The target is General stress protein FMN-binding split barrel domain-containing protein, from Bacteroidota; the sequence shown may be one domain of it.

Target sequence: MSIENLTHTKAIEKLKELSESARICMFCTNLTELPMNSRPMSLQECDNQGNLWFISSAESNKNFEIKEENKVQLFFMNNSNSEYLSIYGKAFIYKDKNTIEEQWSSLANAWFEEGKDDPKVTVIRVTPEETYYWDTKAGKFITMMSFVGAALTGSTTDNSDGVEGNLNIR

Starting binder, the first parent sequence: DPVEELFALADKSTDKQQKYFFYLWGKFIEIVQKHNLSNNYKYSPEMQKLFKEAQEEALEKVKKQ

Backbone model:
């Protein structure tokens, strides 16, 4: 049993635990600009591969900004549990019905009058590359960049041939 | 204290973008702590303004260095 496989499993479990416990993050785009753009967003799911999923409007400024530069920074801050998680990664936008149906929740009906069939509905997948989380016992932030980045790169190549925001747009 | 640790990490960083992210995250956590925000909160216009001000404060901190 390799050390790499054990660490990868624990990293995904930690990401899922912290992100889904917090649910709401500050979702930051335009990372090469200072100041960058940010807004609160609600996580739909952290999946078994460590990807984070969100529902978003095709007409939102964040979707436009992701299409121009897909590097994103997420800050999950669950004060009730003293849990703080930072995720740097890449975002990918999906418009296909299958992905929308997989990530749709009834709570999203409040934002889209036509529900999951609203033509403005998109889904954003964030693939983590570098993470920090607060370890209360150690009183330090722990990084998982070397383990999570390697695992997610290996796991996501087969799942992500859809729409990518980093195709030669420049 | 997570805020103090983030500010210390920012002070040690030589990259301006990394300094900015650590300062910003620390200031975001200060807002969340001061206002006792839970994992079910919705950002009000007042809260969004505070987060925007934190971005400007973090930028000014980086510019001084």
């Amino acid at each position: 049993m390799s050390i790499e496989n054990l660490t990868h499993t624990k990293a995904i479990e930690k990401l899922k635990e912290l992100s889904e416990s917090a649910r709401i993050c500050m979702f930051c785009t335009n990372l090469t600009e200072l100041p960058m753009n940010s807004r609160p967003m609600s996580l739909q799911e952290c999946d078994n591969q460590g990807n984070l999923w969100f529902i978003s409007s095709a007409e939102s400024n964040k979707n436009f900004e992701i299409k121009e530069e897909n590097k994103v920074q997420l800050f999950f801050m669950n004060n009730s549990n003293s849990e703080y998680l930072s995720i740097y990664g890449k975002a990918f936008i999906y418009k296909d019905k299958n992905t929308i149906e997989e990530q749709w929740s009834s709570l999203a009906n409040a934002w889209f009058e036509e529900g999951k069939d609203d033509p403005k509905v998109t889904v954003i997948r964030v693939t983590p590359e570098e993470t920090y989380y607060w370890d209360t016992k150690a009183g330090k932030f722990i990084t998982m960049m070397s383990f999570v980045g390697a695992a997610l790169t290996g796991s996501t190549t087969d799942n992500s041939d859809g729409v990518e925001g980093n195709l030669n747009i420049r | 204290d997570p805020v103090e640790e983030l500010f210390a990490l920012a002070d040690k960083s030589t990259d301006k973008q990394q300094k900015y992210f650590f300062y910003l995250w620390g200031k975001f956590i200060e807002i969340v702590q001061k206002h006792n925000l839970s994992n079910n909160y919705k950002y009000s216009p007042e809260m969004q303004k505070l987060f925007k001000e934190a971005q400007e404060e973090a930028l000014e901190k980086v510019k001084k260095q």

All structures and binding outcomes here come from computation; none has been measured in a laboratory.

## Variant 1: W25I and I29L

Q: Do W25I and I29L, both in the binder's helix 2, improve complementarity at the interface with the target?

A: No, predicted binding worsens, and by a large margin. In the parent sequence, W25 lies against the target's F75, Y84, L85, S86, Y132 and F141, while I29 touches the target's M77 and Y84. The variant has no reliable modelled placement, so its contacts can't be read. Isoleucine is smaller than tryptophan and not aromatic, which may leave this broad patch poorly filled, but the two substitutions are not separated. The parent sequence stays as it is.

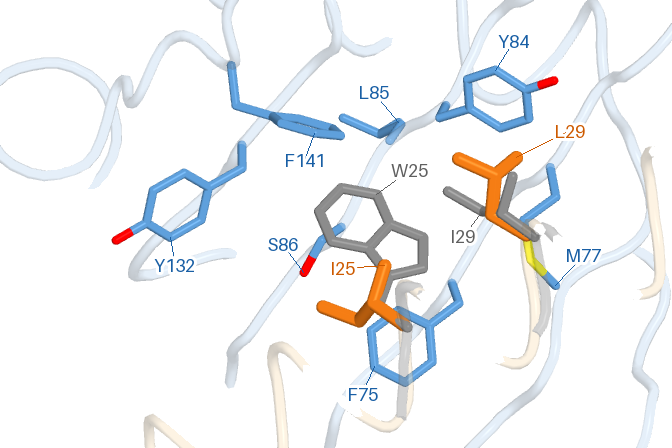
W25I and I29L laid onto the parent's pose, with old side chains gray, new ones orange and target residues blue, including F75, M77, Y84 and Y132. Throughout, dashed lines are the polar contacts of just the one model drawn; the text counts only contacts that most of the models share.

## Variant 2: P2V and Q55S

Q: Does pairing P2V, at the start of helix 1, with Q55S, in helix 3, hurt the binder's binding?

A: No, predicted binding is essentially unchanged. V2 keeps all the contacts of P2, with the target's Y84, W134 and F141. At position 55, the glutamine side chain's hydrogen bond to the target's S38 disappears, and serine only grazes the target's P35 and S38. Binder residues F22 and W25 also lose contact with the target's Y132. Valine, like proline, is small and nonpolar, which may be why it fits here. The contacts don't show why the losses cost nothing overall. Neither substitution is carried forward.

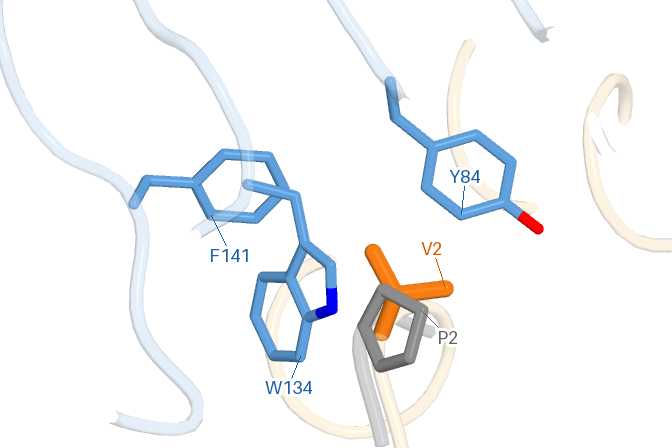
P2V beside the target's Y84, W134 and F141.

## Variant 3: F21L

Q: If F21L were made in helix 2, would binding to the target suffer?

A: No, binding would actually improve, the model predicts, and plainly so. F21 touches the target's L31 and M36. L21 keeps M36 and adds the target's Q73 and F75. Nearby, Q17 now meets the target's L31, and Q18 touches the target's I169 while its side chain hydrogen-bonds to the backbone of R170. Leucine is smaller than phenylalanine yet still nonpolar, so it may fit better among these residues. F21L is carried forward into the new parent sequence.

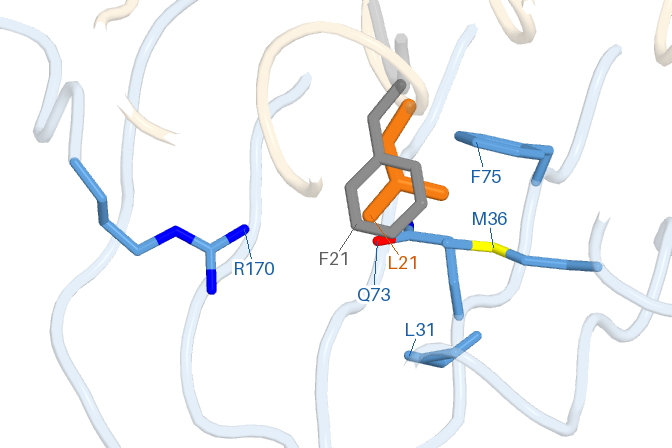
F21L with the target's L31, M36, Q73, F75 and R170.

## Variant 4: K16P and F22Y

Q: Thinking about K16P with F22Y, both in helix 2, for the binder. Worth it?

A: Probably, yes. A plain gain in binding is predicted. Curiously, both changed residues loosen their own contacts: K16 rests on the target's L34 where P16 only grazes it, and position 22 goes from a firm contact with the target's Y132 to a slight one. The gains lie elsewhere. Q17's side chain switches its hydrogen bond from the backbone of the target's L31 to that of T32, V32's backbone bonds to the target's N79, and Y41's side chain bonds to the backbone of the target's I24. These polar links may outweigh the lost contacts of Q17 with L31 and Q18 with I169. The credit can't be divided, and both substitutions are carried forward.

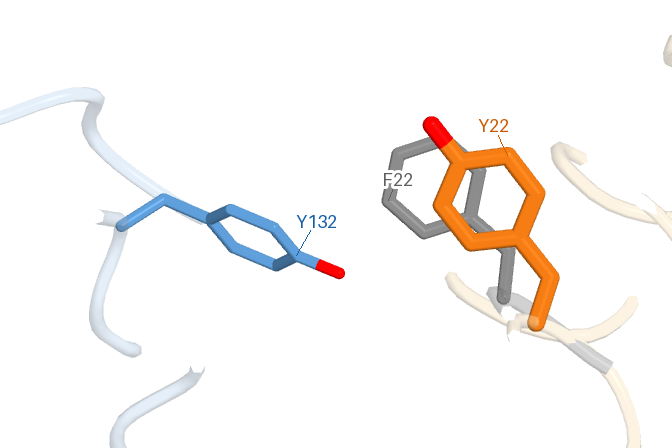
F22Y near the target's Y132.

## Variant 5: D1S and P2V

Q: Does the variant with D1S and P2V, at the binder's N-terminal end, lose affinity for the target?

A: No, affinity is predicted to be preserved. S1 grazes the target's W134 just as D1 does, and V2 again holds the target's Y84, W134 and F141. L9 gains a contact with the target's F141, and Q18 and L21 each reach L167, yet no overall benefit appears. With the direct contacts kept, losing the charge at position 1 seems to matter little in this pair. The parent sequence is unchanged.

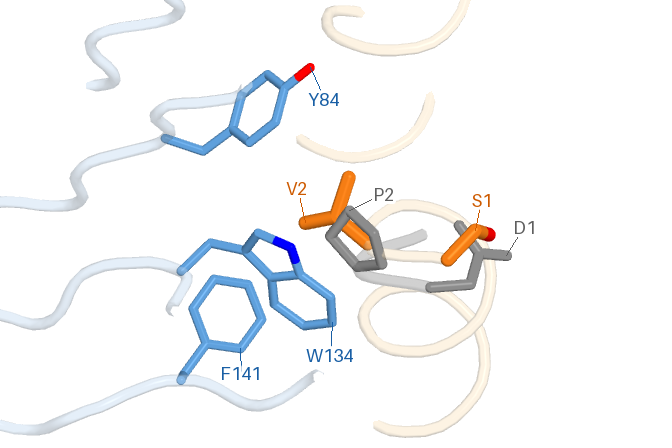
D1S and P2V near the target's Y84, W134 and F141.

## Variant 6: L9M

Q: Would L9M, in helix 1, be considered an affinity-maturing change?

A: No, affinity stays flat in the prediction. L9 has no steady contact with the target, and M9 manages only a light touch on the target's F141. Leucine and methionine are both nonpolar and similar in size, so a small effect is unsurprising. The parent sequence keeps L9.

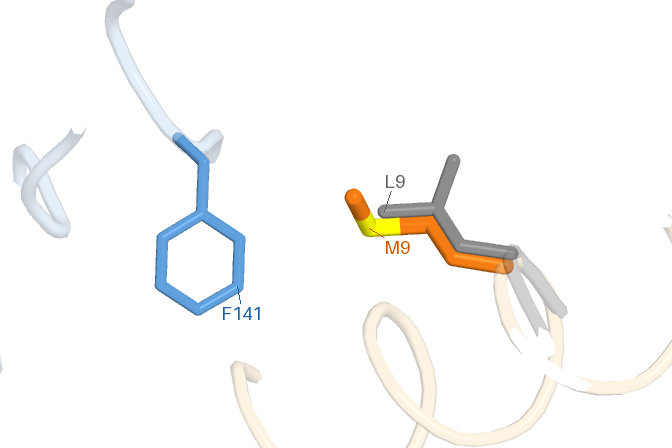
L9M near the target's F141.

## Variant 7: P2V and Q17L

Q: Does combining P2V in helix 1 with Q17L in helix 2 improve complementarity at the interface with the target?

A: No, predicted binding plainly worsens. V2 retains the target's Y84, W134 and F141. Position 17 changes more: Q17 touches the target's T32, L34 and M36, and its side chain hydrogen-bonds to the backbone of T32, whereas L17 touches only M36. V32's backbone bond to the target's N79 is also lost, despite new contacts from L9 to F141 and from Y20's side chain to the backbone of M36. Leucine's side chain cannot hydrogen-bond, which makes Q17L the likelier culprit, though the pair doesn't prove it. Neither substitution is kept.

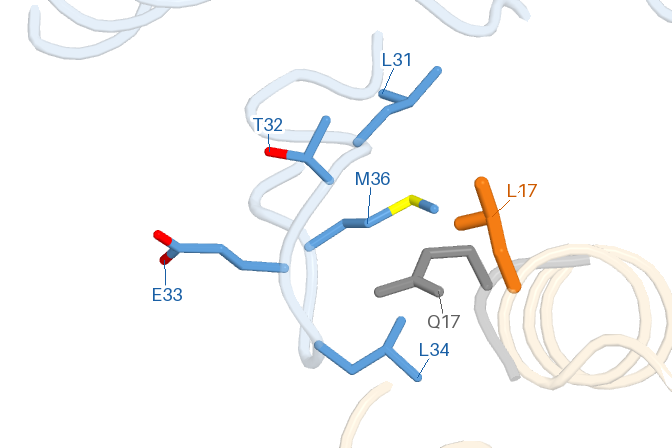
Q17L with the target's L31, T32, E33, L34 and M36.

## Variant 8: L21F and Q55N

Q: Do L21F in helix 2 and Q55N in helix 3 hurt the binder's binding?

A: Yes, the model expects them to hurt it, plainly. F21 meets the target's L31, M36 and I169 but gives up Q73 and F75, which L21 touches. The side chain at position 55 trades its hydrogen bond with the target's S38 for one to the backbone of M36. Y20's side chain also bonds to that backbone and Y22 reaches L167, while Q17 loses M36. Phenylalanine's larger ring may fit less well than leucine, in line with F21L, but Q55N shares the blame here. The parent sequence keeps L21 and Q55.

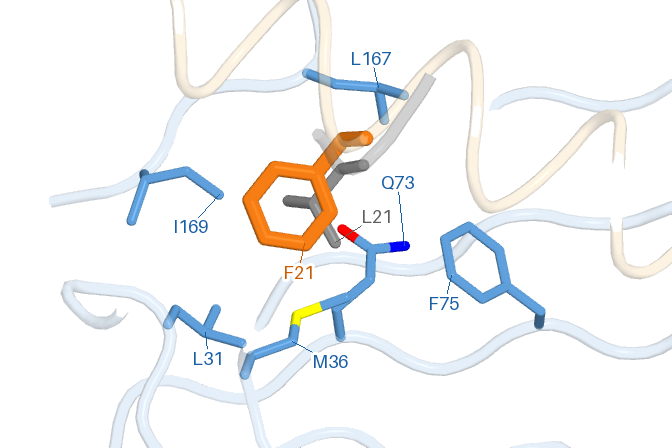
L21F among the target's L31, M36, Q73, F75, L167 and I169.

## Variant 9: L6W and V32I

Q: If L6W in helix 1 and V32I in helix 2 were made together, would binding to the target suffer?

A: Yes, binding would suffer badly, by the prediction. L6 rests on the target's F141; W6 contacts S86 instead. I32 still touches the target's M77 and N79, but the backbone hydrogen bond to N79 is gone. The whole binder shifts. W25 loses the target's M77 and Y84 while gaining Q73 and a hydrogen bond to S86, L21 loses F75, and I29 gains F75. Tryptophan is much larger than leucine and may not fit where L6 sits, though V32I could contribute. Neither is carried forward.

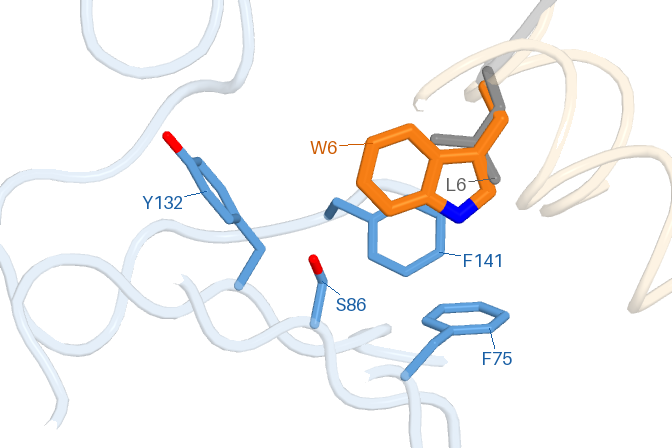
L6W with the target's F75, S86, Y132 and F141.

## Variant 10: D1I and S38L

Q: Thinking about D1I, at the N-terminus, with S38L, in the loop between helices 2 and 3, for the binder. Worth it?

A: Probably not; binding is predicted to fall sharply. The binder's D1 only grazes the target's W134, and the binder's S38 only grazes the target's M77. The variant gives no dependable modelled arrangement. Such light contacts don't explain so large a loss, and nothing here separates the two substitutions. The parent sequence stands.

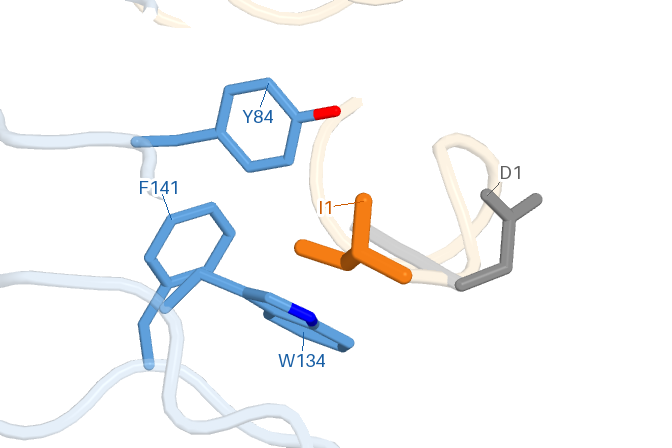
D1I laid onto the parent's pose, near the target's Y84, W134 and F141.

## Variant 11: P2L and I29F

Q: Does the variant with P2L in helix 1 and I29F in helix 2 lose affinity for the target?

A: Yes, a large loss of affinity is predicted. Yet L2 keeps the target's Y84, W134 and F141, and F29 keeps M77 and Y84. The damage shows around them: the binder shifts, E5 loses the target's F141, and W25 loses Y84 and Y132. New contacts from Y43 and F51 to the target's P40, and a hydrogen bond from Y20's side chain to the backbone of M36, don't compensate. The added bulk may push neighbors aside, but which substitution does so is unresolved. Both are dropped.

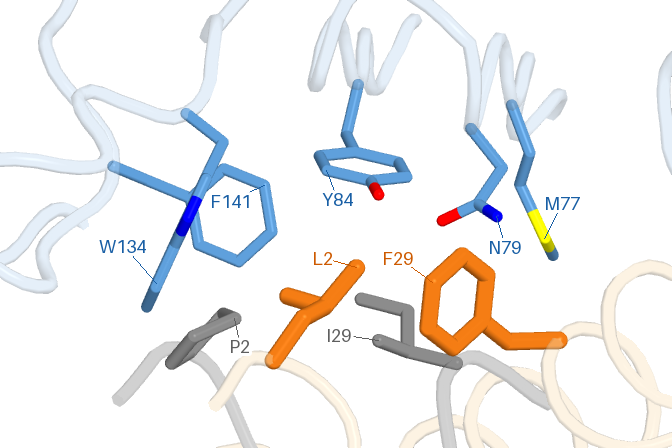
P2L and I29F with the target's M77, N79, Y84, W134 and F141.

## Variant 12: P16E

Q: Would P16E, early in helix 2, be considered an affinity-maturing change?

A: No, it is predicted to erode affinity, and heavily. P16 makes only a slight contact with the target's L34, and the glutamate variant has no trustworthy modelled position. This substitution stands alone, so the loss belongs to it, but the contacts don't explain its size. P16 stays in the parent sequence.

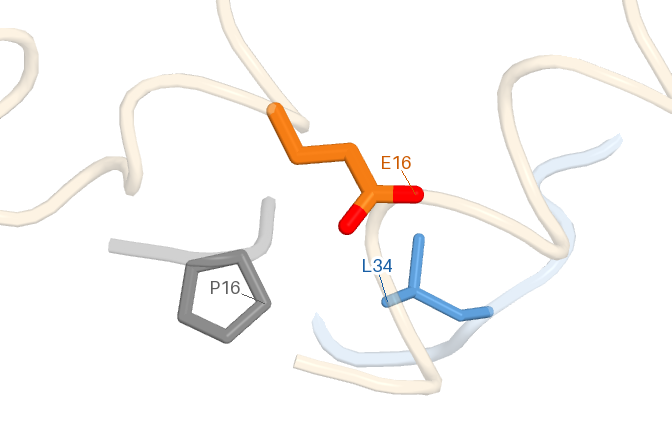
P16E laid onto the parent's pose, near the target's L34.

## Variant 13: F28V

Q: Does F28V, in helix 2, improve complementarity at the interface with the target?

A: No, predicted binding plainly worsens. F28 touches the target's M26, F75 and M77; V28 keeps the two methionines but loses F75. Further off, V32's backbone loses its bond to the target's N79, Y41 loses M26, and K42's side chain loses its hydrogen bond to S42. Valine is smaller and lacks an aromatic ring, so it probably fills this space less well. F28 remains.

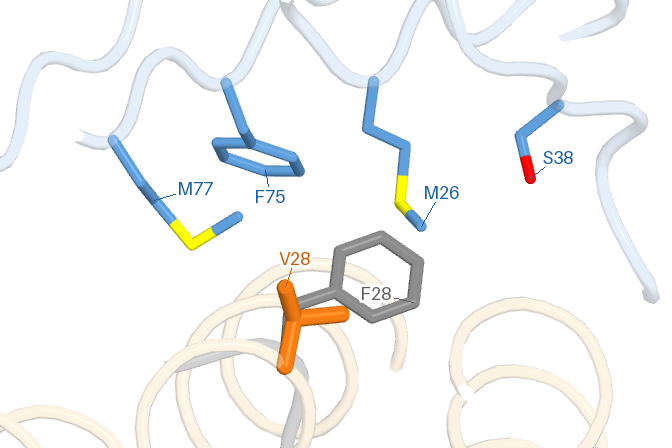
F28V with the target's M26, S38, F75 and M77.

## Variant 14: L24K and Y43W

Q: Do L24K in helix 2 and Y43W in the following loop hurt the binder's binding?

A: Yes, severely, according to the model, even though both new residues gain contacts. L24 only brushes the target's C28 and F75, while K24's side chain hydrogen-bonds to the target's S38 and to the backbone of M36. W43 rests on the target's I24, M26 and P40, where Y43 lightly touches I24, S42 and W111. Against that, V32's backbone loses N79, and Y41 loses both M26 and its side chain's bond to the backbone of I24. A charged lysine replacing a nonpolar leucine may be costly, but the pair leaves this open. The parent sequence is retained.

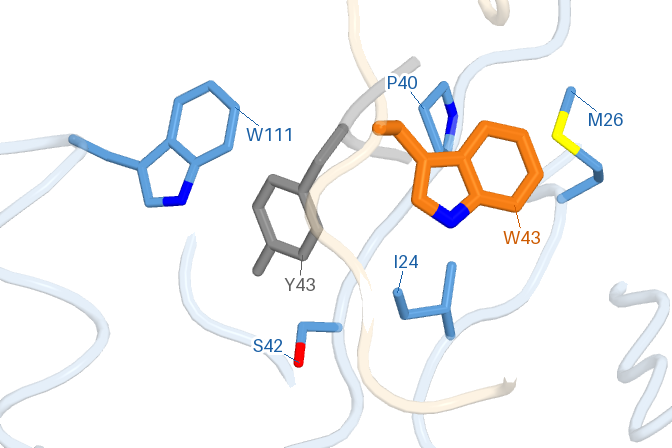
Y43W with the target's I24, M26, P40, S42 and W111.

## Variant 15: P16Y and L59M

Q: If P16Y in helix 2 and L59M in helix 3 were made, would binding to the target suffer?

A: Yes, a large drop is predicted. Y16 makes a firmer contact with the target's L34 than P16 does, and M59 keeps L59's contacts with L34 and P35. Q17's side chain gains a bond to the backbone of the target's L31 but loses M36, W25 loses Y132, and V32's backbone loses N79. More contact at position 16 evidently doesn't secure better predicted binding. Methionine resembles leucine in size and polarity, so suspicion falls on P16Y, without proof. Neither is kept.

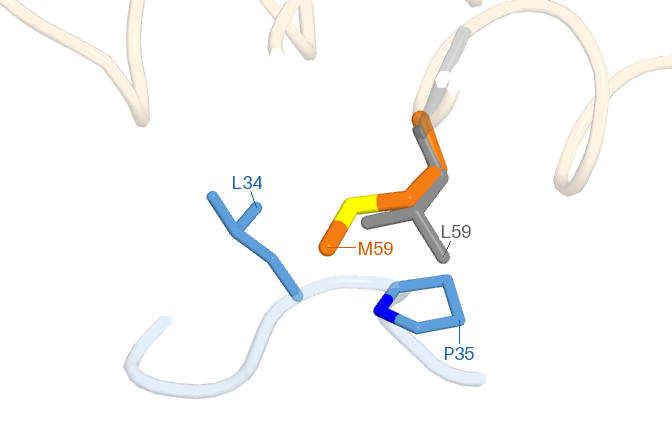
L59M beside the target's L34 and P35.

## Variant 16: P2Y and V32Q

Q: Thinking about P2Y in helix 1 with V32Q in helix 2 for the binder. Worth it?

A: Probably not; binding is predicted to fall by a large margin. Y2 keeps the target's Y84, W134 and F141 and even adds a hydrogen bond to Y84. Q32, however, touches only the target's M77, losing N79 and the backbone bond to it. W25 loses Y132, and Y41 loses M26 and its bond to the backbone of I24, while Y43 gains P40. Polar glutamine may suit nonpolar M77 less well than valine, though P2Y could also be at fault. The parent sequence doesn't change.

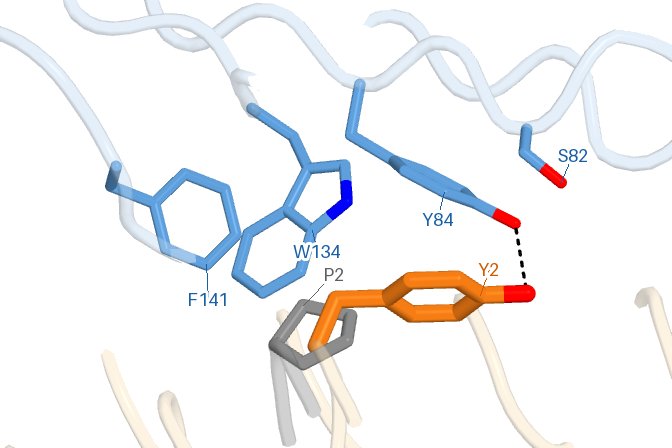
P2Y with the target's S82, Y84, W134 and F141.

## Variant 17: L59Y

Q: Does the L59Y variant, changed in helix 3, lose affinity for the target?

A: No, affinity is predicted to be preserved. Y59 touches the same target residues as L59, namely L34 and P35. Tyrosine is larger and carries a hydroxyl, but its aromatic ring still offers nonpolar surface, which may be enough here. With no gain, L59 stays.

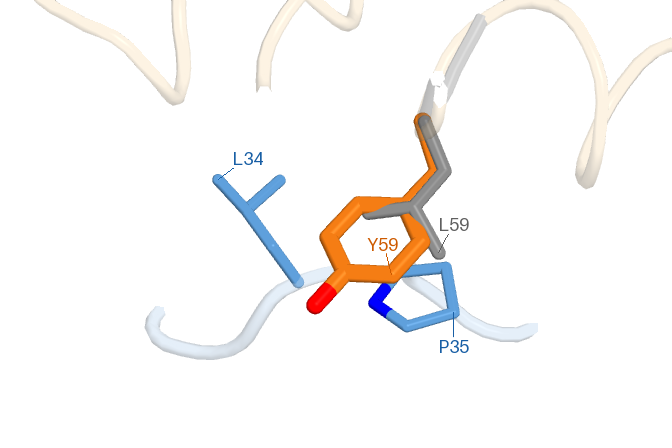
L59Y beside the target's L34 and P35.

## The best design

The best design carries F21L, K16P and F22Y, and is predicted to bind far better than the starting binder.

Final design: DPVEELFALADKSTDPQQKYLYYLWGKFIEIVQKHNLSNNYKYSPEMQKLFKEAQEEALEKVKKQ

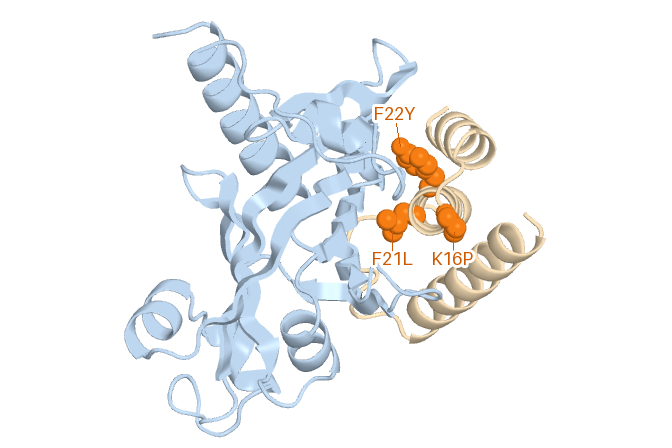
The whole final complex, with the target pale blue, the binder pale orange, and the side chains that differ from the start as orange spheres.

## What this target wants from a binder

Q: Which positions carry the interface, and what does each need?

A: The predictions favor a helix 2 with a mostly nonpolar face. W25 spans the target's F75, M77, Y84, L85 and Y132, and I29 sits beside it on M77 and Y84; keeping both is the safer choice, since every pair that changes either is predicted to do far worse. F28 should stay large and aromatic, as F28V alone weakens predicted binding. Position 21 favors leucine over phenylalanine. V32 suits the target's M77 and N79, though its variants were tested only in pairs.

Polar groups matter at particular spots. Q17 reaches the backbone of the target's T32, and replacing it with leucine is probably unwise. N39 and Y41 in the loop bond to the backbones of the target's A22 and I24, and K42 bonds to S42; these three were never varied.

Some positions are more forgiving. Position 59 accepts leucine or tyrosine against the target's L34 and P35, and position 9 accepts leucine or methionine. Valine at position 2 looks harmless, whereas leucine and tyrosine there appear only in failing pairs.

What should be avoided? Glutamate at position 16 is clearly disfavored, and tyrosine there is suspect; proline is the best choice tested. Tryptophan at position 6 and lysine at position 24 are also doubtful. Above all, new contacts alone are a poor guide: several variants gain them and are still predicted to bind worse.